The starting design was a 119-residue nanobody (VHH) set against a bacterial HEPN domain-containing protein.

Target sequence: MPMEMTLYEAFLCDPDTRLIRPAQDDTPSIDFKFDGGWRECRIWEGYFDASLILIRKALEEEPRGHNLIFPALFNLRHALEVALKWHIGHAGGVVPKHVGHNLDILISALRQTAYDLDDETTYISDSMLNCISELSLIDPRSVTFRYSTEANGSPIRISPQRWDLLRLYFMVDTLSLWFDGLSDQIDRTWLEQ

Starting nanobody: QVKLQESGGGLVQPGESLTLSCAVSVRDAIIEPLGWYRQAPGKQREMVASIFSRGFTYYLDSVKGRFTVSRDNTKNTVKLQMNSLKPEDTAIYYCNAYLIIQLILREYWGQGTQVTVSS

This is the structural model for those sequences.
Amino acid sequence: MPMEMTLYEAFLCDPDTRLIRPAQDDTPSIDFKFDGGWRECRIWEGYFDASLILIRKALEEEPRGHNLIFPALFNLRHALEVALKWHIGHAGGVVPKHVGHNLDILISALRQTAYDLDDETTYISDSMLNCISELSLIDPRSVTFRYSTEANGSPIRISPQRWDLLRLYFMVDTLSLWFDGLSDQIDRTWLEQ
Amino acid sequence: QVKLQESGGGLVQPGESLTLSCAVSVRDAIIEPLGWYRQAPGKQREMVASIFSRGFTYYLDSVKGRFTVSRDNTKNTVKLQMNSLKPEDTAIYYCNAYLIIQLILREYWGQGTQVTVSS
């Protein structure tokens, strides 16, 4: 009796199988036509939102949800990097060359750019920037939450060992709202000039 | 000036319900989160319920299932529906808000409202 492939087996064996199919009318779709500043805002806002969704899920599904904290913290780290870069440019500054993943270089550049725009600025919050710098100390090269070991095979250690998840949710939510307010305040400052 | 105005406290019998309300008087501020704390005589103040603008709510374990926090962002009002009240719920209840005003985060407290559940 000849064996027929299941539809699943035929799908897996087809070398022309594609991940991406262009959307047809009336299908659920995402349109990547978001260009310029709009797309950049969507990117860092999206990484903040993803981080918050994952932390909330971890809080709601303890302890099964705790594995979600690593991708939550990875998304947070990336949200901060992209948000800092975007706001530097939005305020009329230039992201330093050779910055790599160094959040402290970006923090310094944002401070300077904001003061260059308005030397009496009150909208650069030392407390928010210190929170970002705190995370930079824990994850200086953007690898701590992506991997379980260092390149030499040693386990990556995270200090402190235990984190308050409700506090983390509050602080990530506050950082997200702070960046939203910062972009609005930069807009207002440009309009007044 | 920021003002937190609580209302709805009182004296009730065990098993009865109360609704606390708090209105936050502020313009051009982001309010996040809003919540309720309580302090019984001789005890430390403890968080009872918090609600974030994204709809996330968090409760003290001993009130979970009996208390419901909600907010109205157009009126800057938070409410605490307290059902199945017990004598151990007797406390002064404080409205608490974190506000971002001109990108500065500050914590604010109401004056408190007494809730008494007779034994």

All structures and binding outcomes described here came from computation rather than measurement. Residues are numbered sequentially along each chain, not by an antibody scheme.

The nanobody's three binding loops rested on a largely helical surface. In CDR1, Ile30 and Glu32 lay against the target's Leu177, Glu32 also adjoined its Asp173, and Pro33 met its Phe170. CDR2 placed Phe52, Phe56 and Tyr58 around the target's Leu166, Tyr169 and Phe170, while Arg54 formed salt bridges with its Asp49 and Asp173. From CDR3, Tyr98 and Leu105 reached the target's Phe170, and Leu103 sat by its Trp178.

## Round 1: Y58L

Y58L was predicted to diminish binding sharply. The binder's Tyr58 had packed against the target's Leu166, and with leucine there the complex could not be modelled with confidence. Leucine is hydrophobic too, so the ring's reach or flat shape may have mattered.

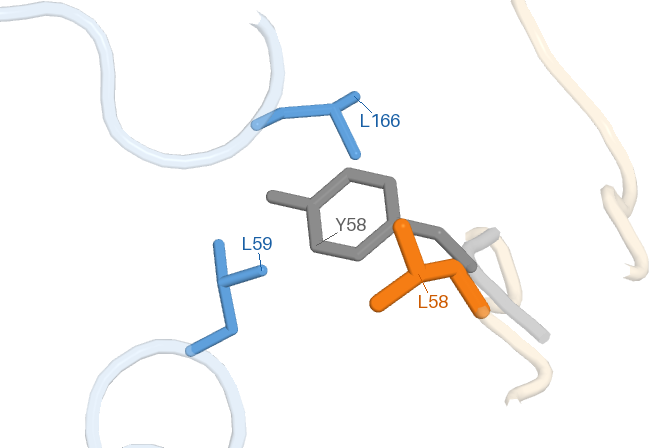
Y58L near the target's Leu59 and Leu166, with the old side chain in gray, the new one in orange and target residues in blue. Throughout, dashed lines are the polar contacts of just the one model drawn; the discussion ignores those that don't recur across predictions.

## Round 2: E32Q

E32Q was predicted to boost binding, and it entered the running best. The binder's Glu32 had held a negative charge close to the target's Asp173. Glutamine, similar in size but neutral, hydrogen-bonded to that aspartate, kept its contact with Leu177 and added one with Phe170. Relief of charge repulsion was a likely cause.

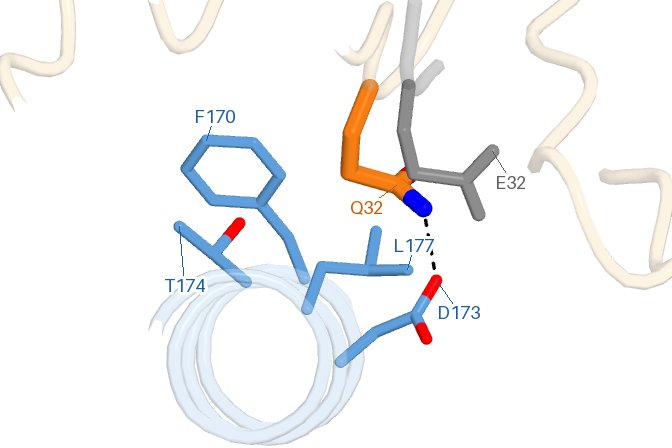
E32Q with the target's Phe170, Asp173, Thr174 and Leu177.

## Round 3: F52N

The change F52N was predicted to be very harmful. In the running best, the binder's Phe52 lay against the target's Leu166, Tyr169 and Phe170. Asparagine gave no reliable binding pose, plausibly because a small polar group could not cover this hydrophobic patch.

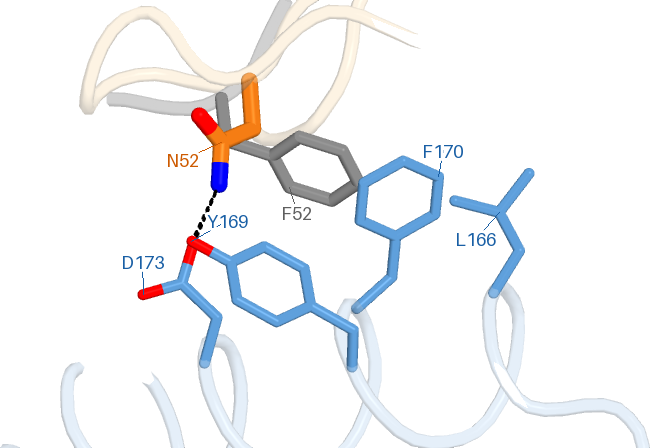
F52N beside the target's Leu166, Tyr169, Phe170 and Asp173.

## Round 4: F56L

With F56L, binding was predicted to diminish. The binder's Phe56 had touched the target's Arg56, Leu59 and Tyr169. Leucine kept Arg56 and Tyr169 but lost Leu59, suggesting that the larger ring was needed to span the site.

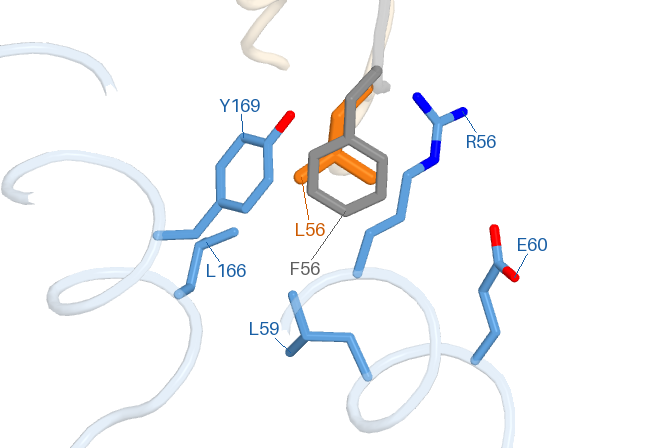
F56L among the target's Arg56, Leu59, Glu60 and Tyr169.

## Round 5: L103Y

L103Y was predicted to diminish binding greatly. The binder's Leu103 had nestled against the target's Tyr123, Trp178, Gly181 and Leu182, with a backbone hydrogen bond to Trp178. Tyrosine kept only Tyr123 of these, shifting toward Thr122 and hydrogen-bonding to Ser125 and Gln185. Elsewhere, the binder's Tyr98 gained a hydrogen bond to the target's Arg167. The ring was probably too bulky for leucine's niche, and the new bonds did not compensate.

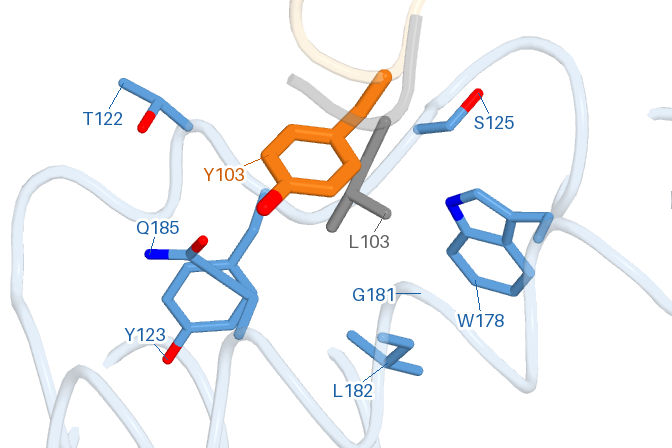
L103Y with the target's Tyr123, Ser125, Trp178 and Gln185.

## Round 6: I30A

Trimming a side chain with I30A was predicted to be harmless. The binder's Ile30 had leaned on the target's Leu177, whereas alanine made no lasting contact. That packing apparently contributed little, but its removal brought no gain, and isoleucine stayed.

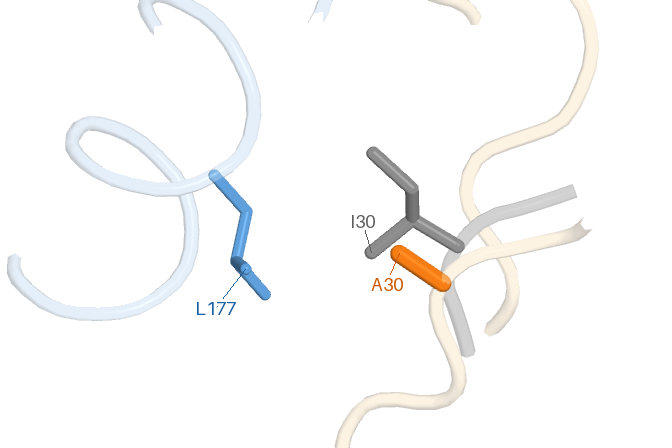
I30A next to the target's Leu177.

## Round 7: Q32R

Q32R was predicted to be strongly harmful. Arginine might have paired with the target's Asp173, but it touched only Leu177. Glutamine's hydrogen bond to Asp173 and packing on Phe170 vanished, and the binder's Ile30 left the target's Leu177. The long, charged side chain seemingly fitted poorly, despite the opposite charge nearby.

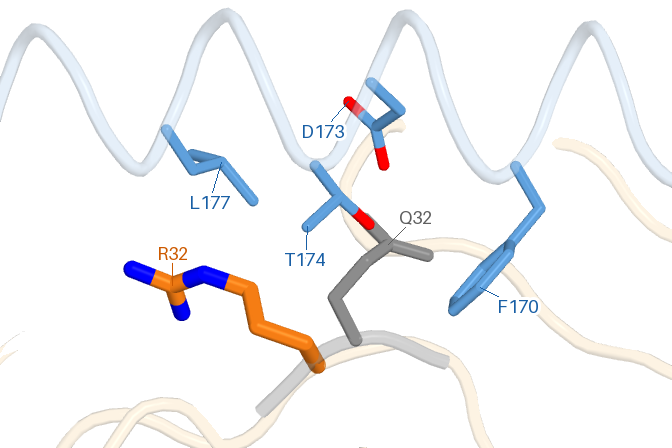
Q32R with the target's Phe170, Asp173 and Leu177.

## Round 8: L103E

For L103E, binding was predicted to diminish steeply. Glutamate hydrogen-bonded to the target's Trp178 and, through the backbone, Ser125, but gave up leucine's packing on Trp178, Gly181 and Leu182. The binder's Tyr98 and Leu105 gained contacts, while Ile30 and Gln32 lost some. A carboxylate is costly to strip of water, which may have kept it out of this nonpolar niche.

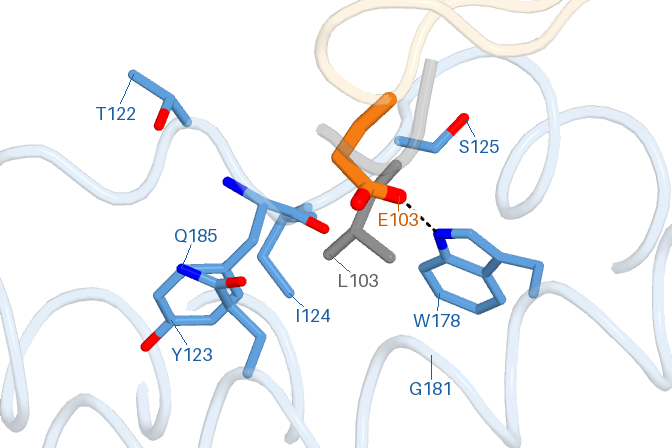
L103E near the target's Tyr123, Ser125, Trp178 and Gly181.

## Round 9: Y98F

Y98F was predicted to be harmless, though no improvement. Either ring on the binder packed against the target's Phe170, so the hydroxyl appeared dispensable. The running best retained tyrosine.

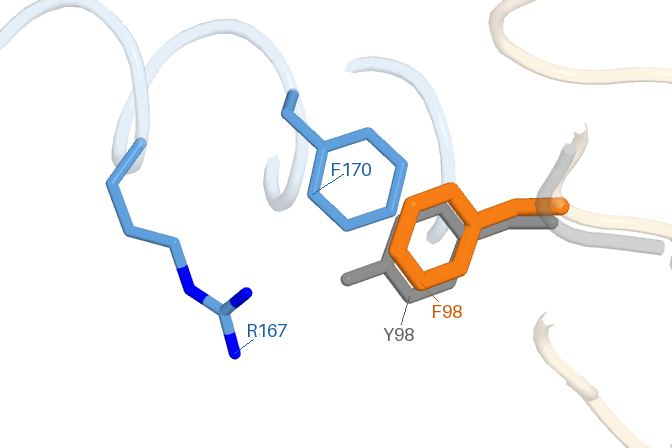
Y98F beside the target's Arg167 and Phe170.

## Round 10: F52L

F52L was predicted to diminish binding markedly. Leucine held on to the target's Tyr169 but lost Leu166 and Phe170. The binder's Met47 and Ser53 picked up contacts, while Ile30 lost the target's Leu177 and Gln32 its bond to Asp173. Hydrophobicity alone was evidently insufficient, and the ring may also have helped position CDR1.

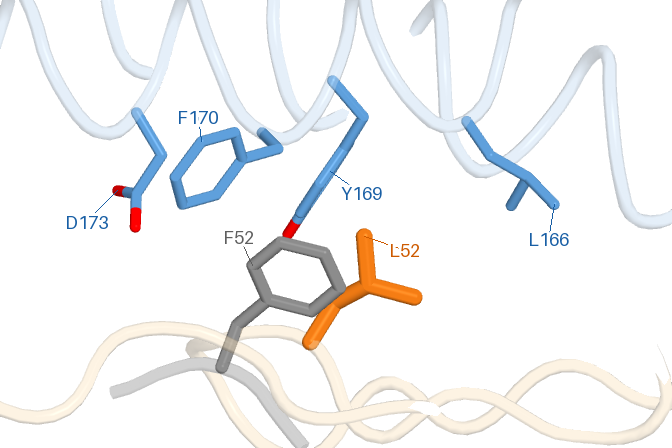
F52L with the target's Leu166, Tyr169, Phe170 and Asp173.

## Round 11: Q102Y

The CDR3 change Q102Y was predicted to leave binding about the same. The binder's glutamine had only grazed the target's Thr122, and tyrosine merely brushed Tyr123. The position seemed peripheral, and the change was not kept.

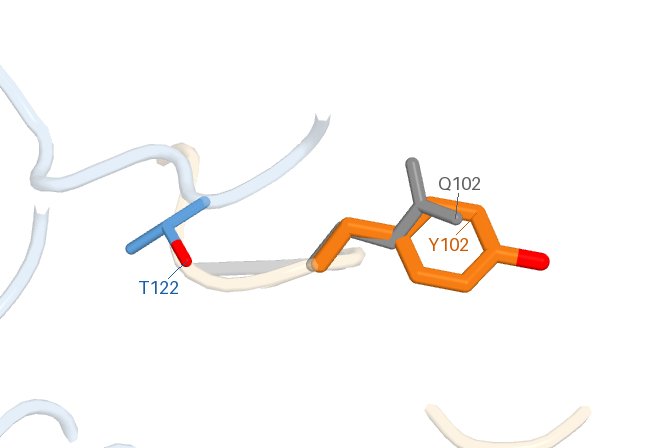
Q102Y near the target's Thr122.

## Round 12: F52W

F52W was predicted to be severely harmful. Where the binder's phenylalanine had fitted against the target's Leu166, Tyr169 and Phe170, tryptophan yielded no trustworthy model of the complex. Together with asparagine and leucine, this suggested a site selective for size and shape as well as chemistry.

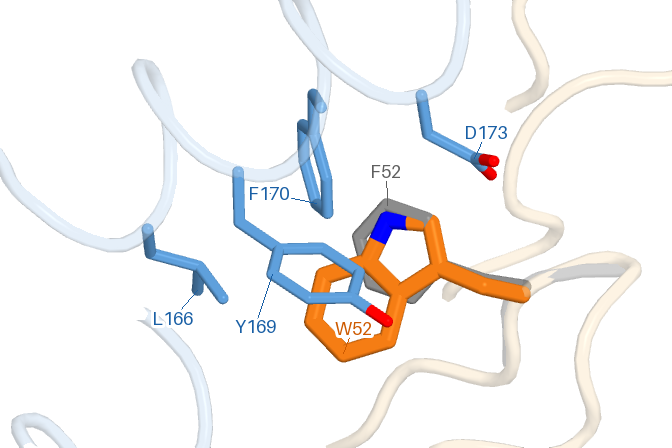
F52W among the target's Leu166, Tyr169 and Phe170.

## Round 13: Q32L

Q32L was predicted to be harmless. Leucine gave up glutamine's contacts with the target's Phe170 and Asp173, hydrogen bond included, and packed against Thr174 and Leu177. Either the packing replaced the bond, or being uncharged and moderately sized was what counted. Glutamine remained in the running best.

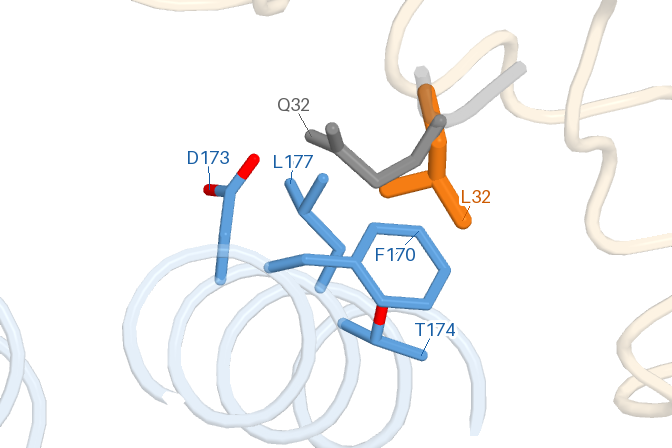
Q32L with the target's Asp173, Thr174 and Leu177.

## Round 14: L103N

Binding was predicted to diminish with L103N, though less than with tyrosine or glutamate. Asparagine still lay against the target's Trp178 and hydrogen-bonded to it and to the Tyr123 backbone, but lost Gly181 and Leu182. Every replacement for the binder's Leu103 had forfeited those contacts, pointing to a preference for compact hydrophobic packing.

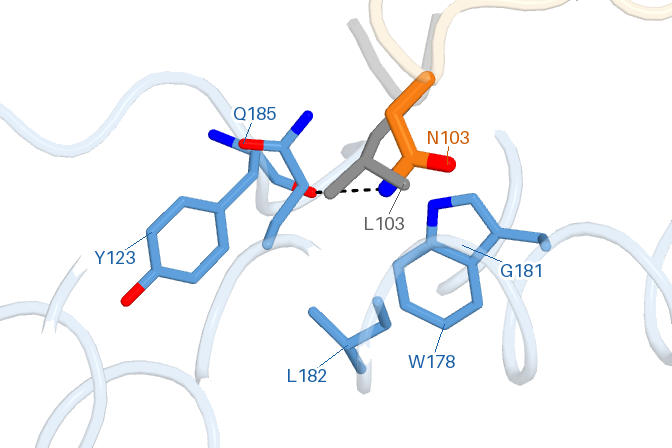
L103N near the target's Tyr123, Trp178, Gly181 and Leu182.

## Round 15: P33S

P33S was predicted to boost binding greatly and joined E32Q in the running best. The binder's Pro33 had packed against the target's Phe170, which serine scarcely reached. The binder's Ser53 gained contact with the target's Leu177, while Gln32 stopped packing on Asp173. These contacts did not explain so large a gain. Proline restricts the backbone, so its removal may have let the loops settle better.

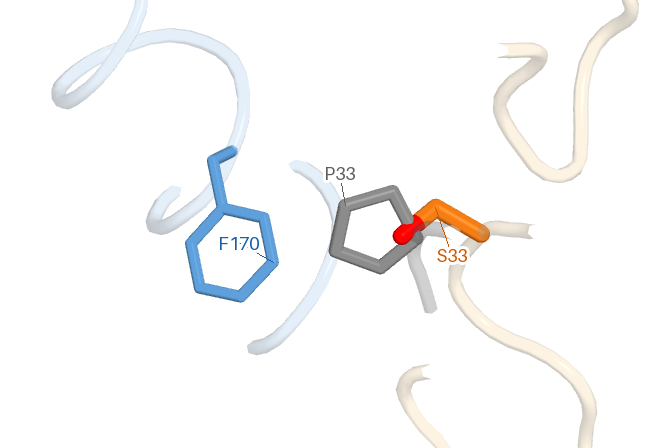
P33S beside the target's Phe170.

## Round 16: S33D

Compared with the new running best, S33D was predicted to be harmful. Aspartate packed against the target's Phe170 more than serine had, but this put a negative charge against a nonpolar ring, probably an unfavorable pairing. Serine was retained.

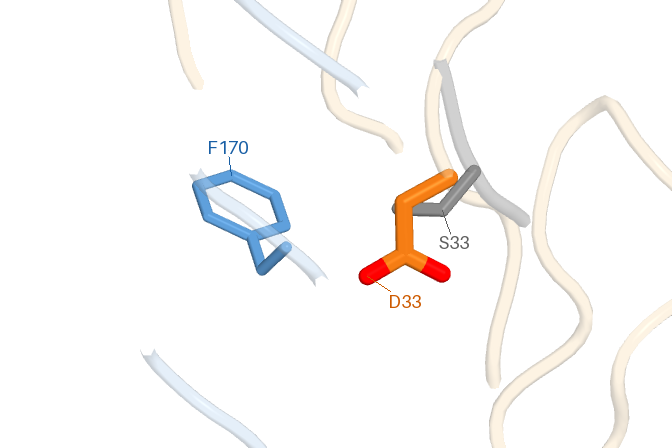
S33D next to the target's Phe170.

## Round 17: R54I

R54I was predicted to diminish binding drastically. Besides its salt bridges to the target's Asp49 and Asp173, the binder's Arg54 had hydrogen-bonded to the target's Ser176 and packed on its Leu52. Isoleucine lost all of this and made only glancing contact with Tyr169, presumably lacking both the charge and the length for this acidic site.

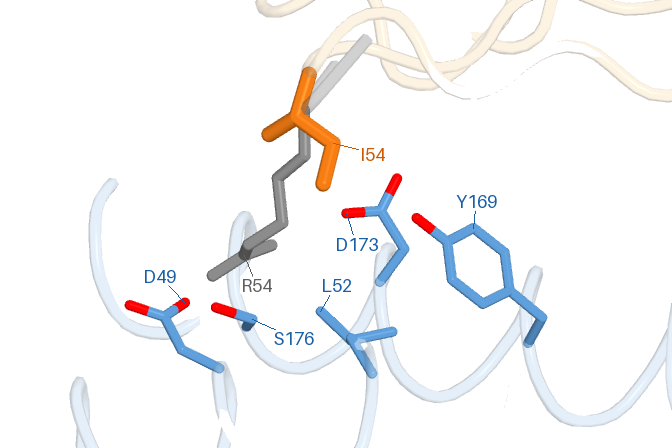
R54I with the target's Asp49, Leu52, Tyr169, Asp173 and Ser176.

## The final design

The best design overall carried E32Q and P33S. It had a confidently modelled interface and was predicted to bind far better than the start.

Final nanobody: QVKLQESGGGLVQPGESLTLSCAVSVRDAIIQSLGWYRQAPGKQREMVASIFSRGFTYYLDSVKGRFTVSRDNTKNTVKLQMNSLKPEDTAIYYCNAYLIIQLILREYWGQGTQVTVSS

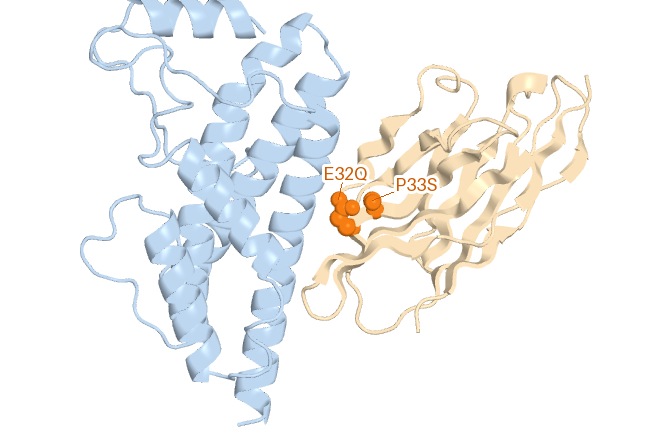
The whole final complex, with the target in pale blue, the binder in pale orange and the side chains that differ from the start as orange spheres.

## What this target wants

The predictions favored a binder that covered the target's Leu166, Tyr169, Phe170 and nearby Leu59 with aromatic rings: Phe52, Phe56 and Tyr58. Leucine fell short at each, and position 52 accepted neither asparagine nor tryptophan. They also favored Arg54 reaching the target's Asp49 and Asp173, and a compact, hydrophobic Leu103 against its Trp178, Gly181 and Leu182.

In the binder's CDR1, the predictions preferred uncharged glutamine or leucine at position 32 and a small, neutral serine at 33. Positions 30, 98 and 102 tolerated the changes tried. They counseled against charge at 32, proline or aspartate at 33, and trading the close packing at 103 for bulk or extra hydrogen bonds.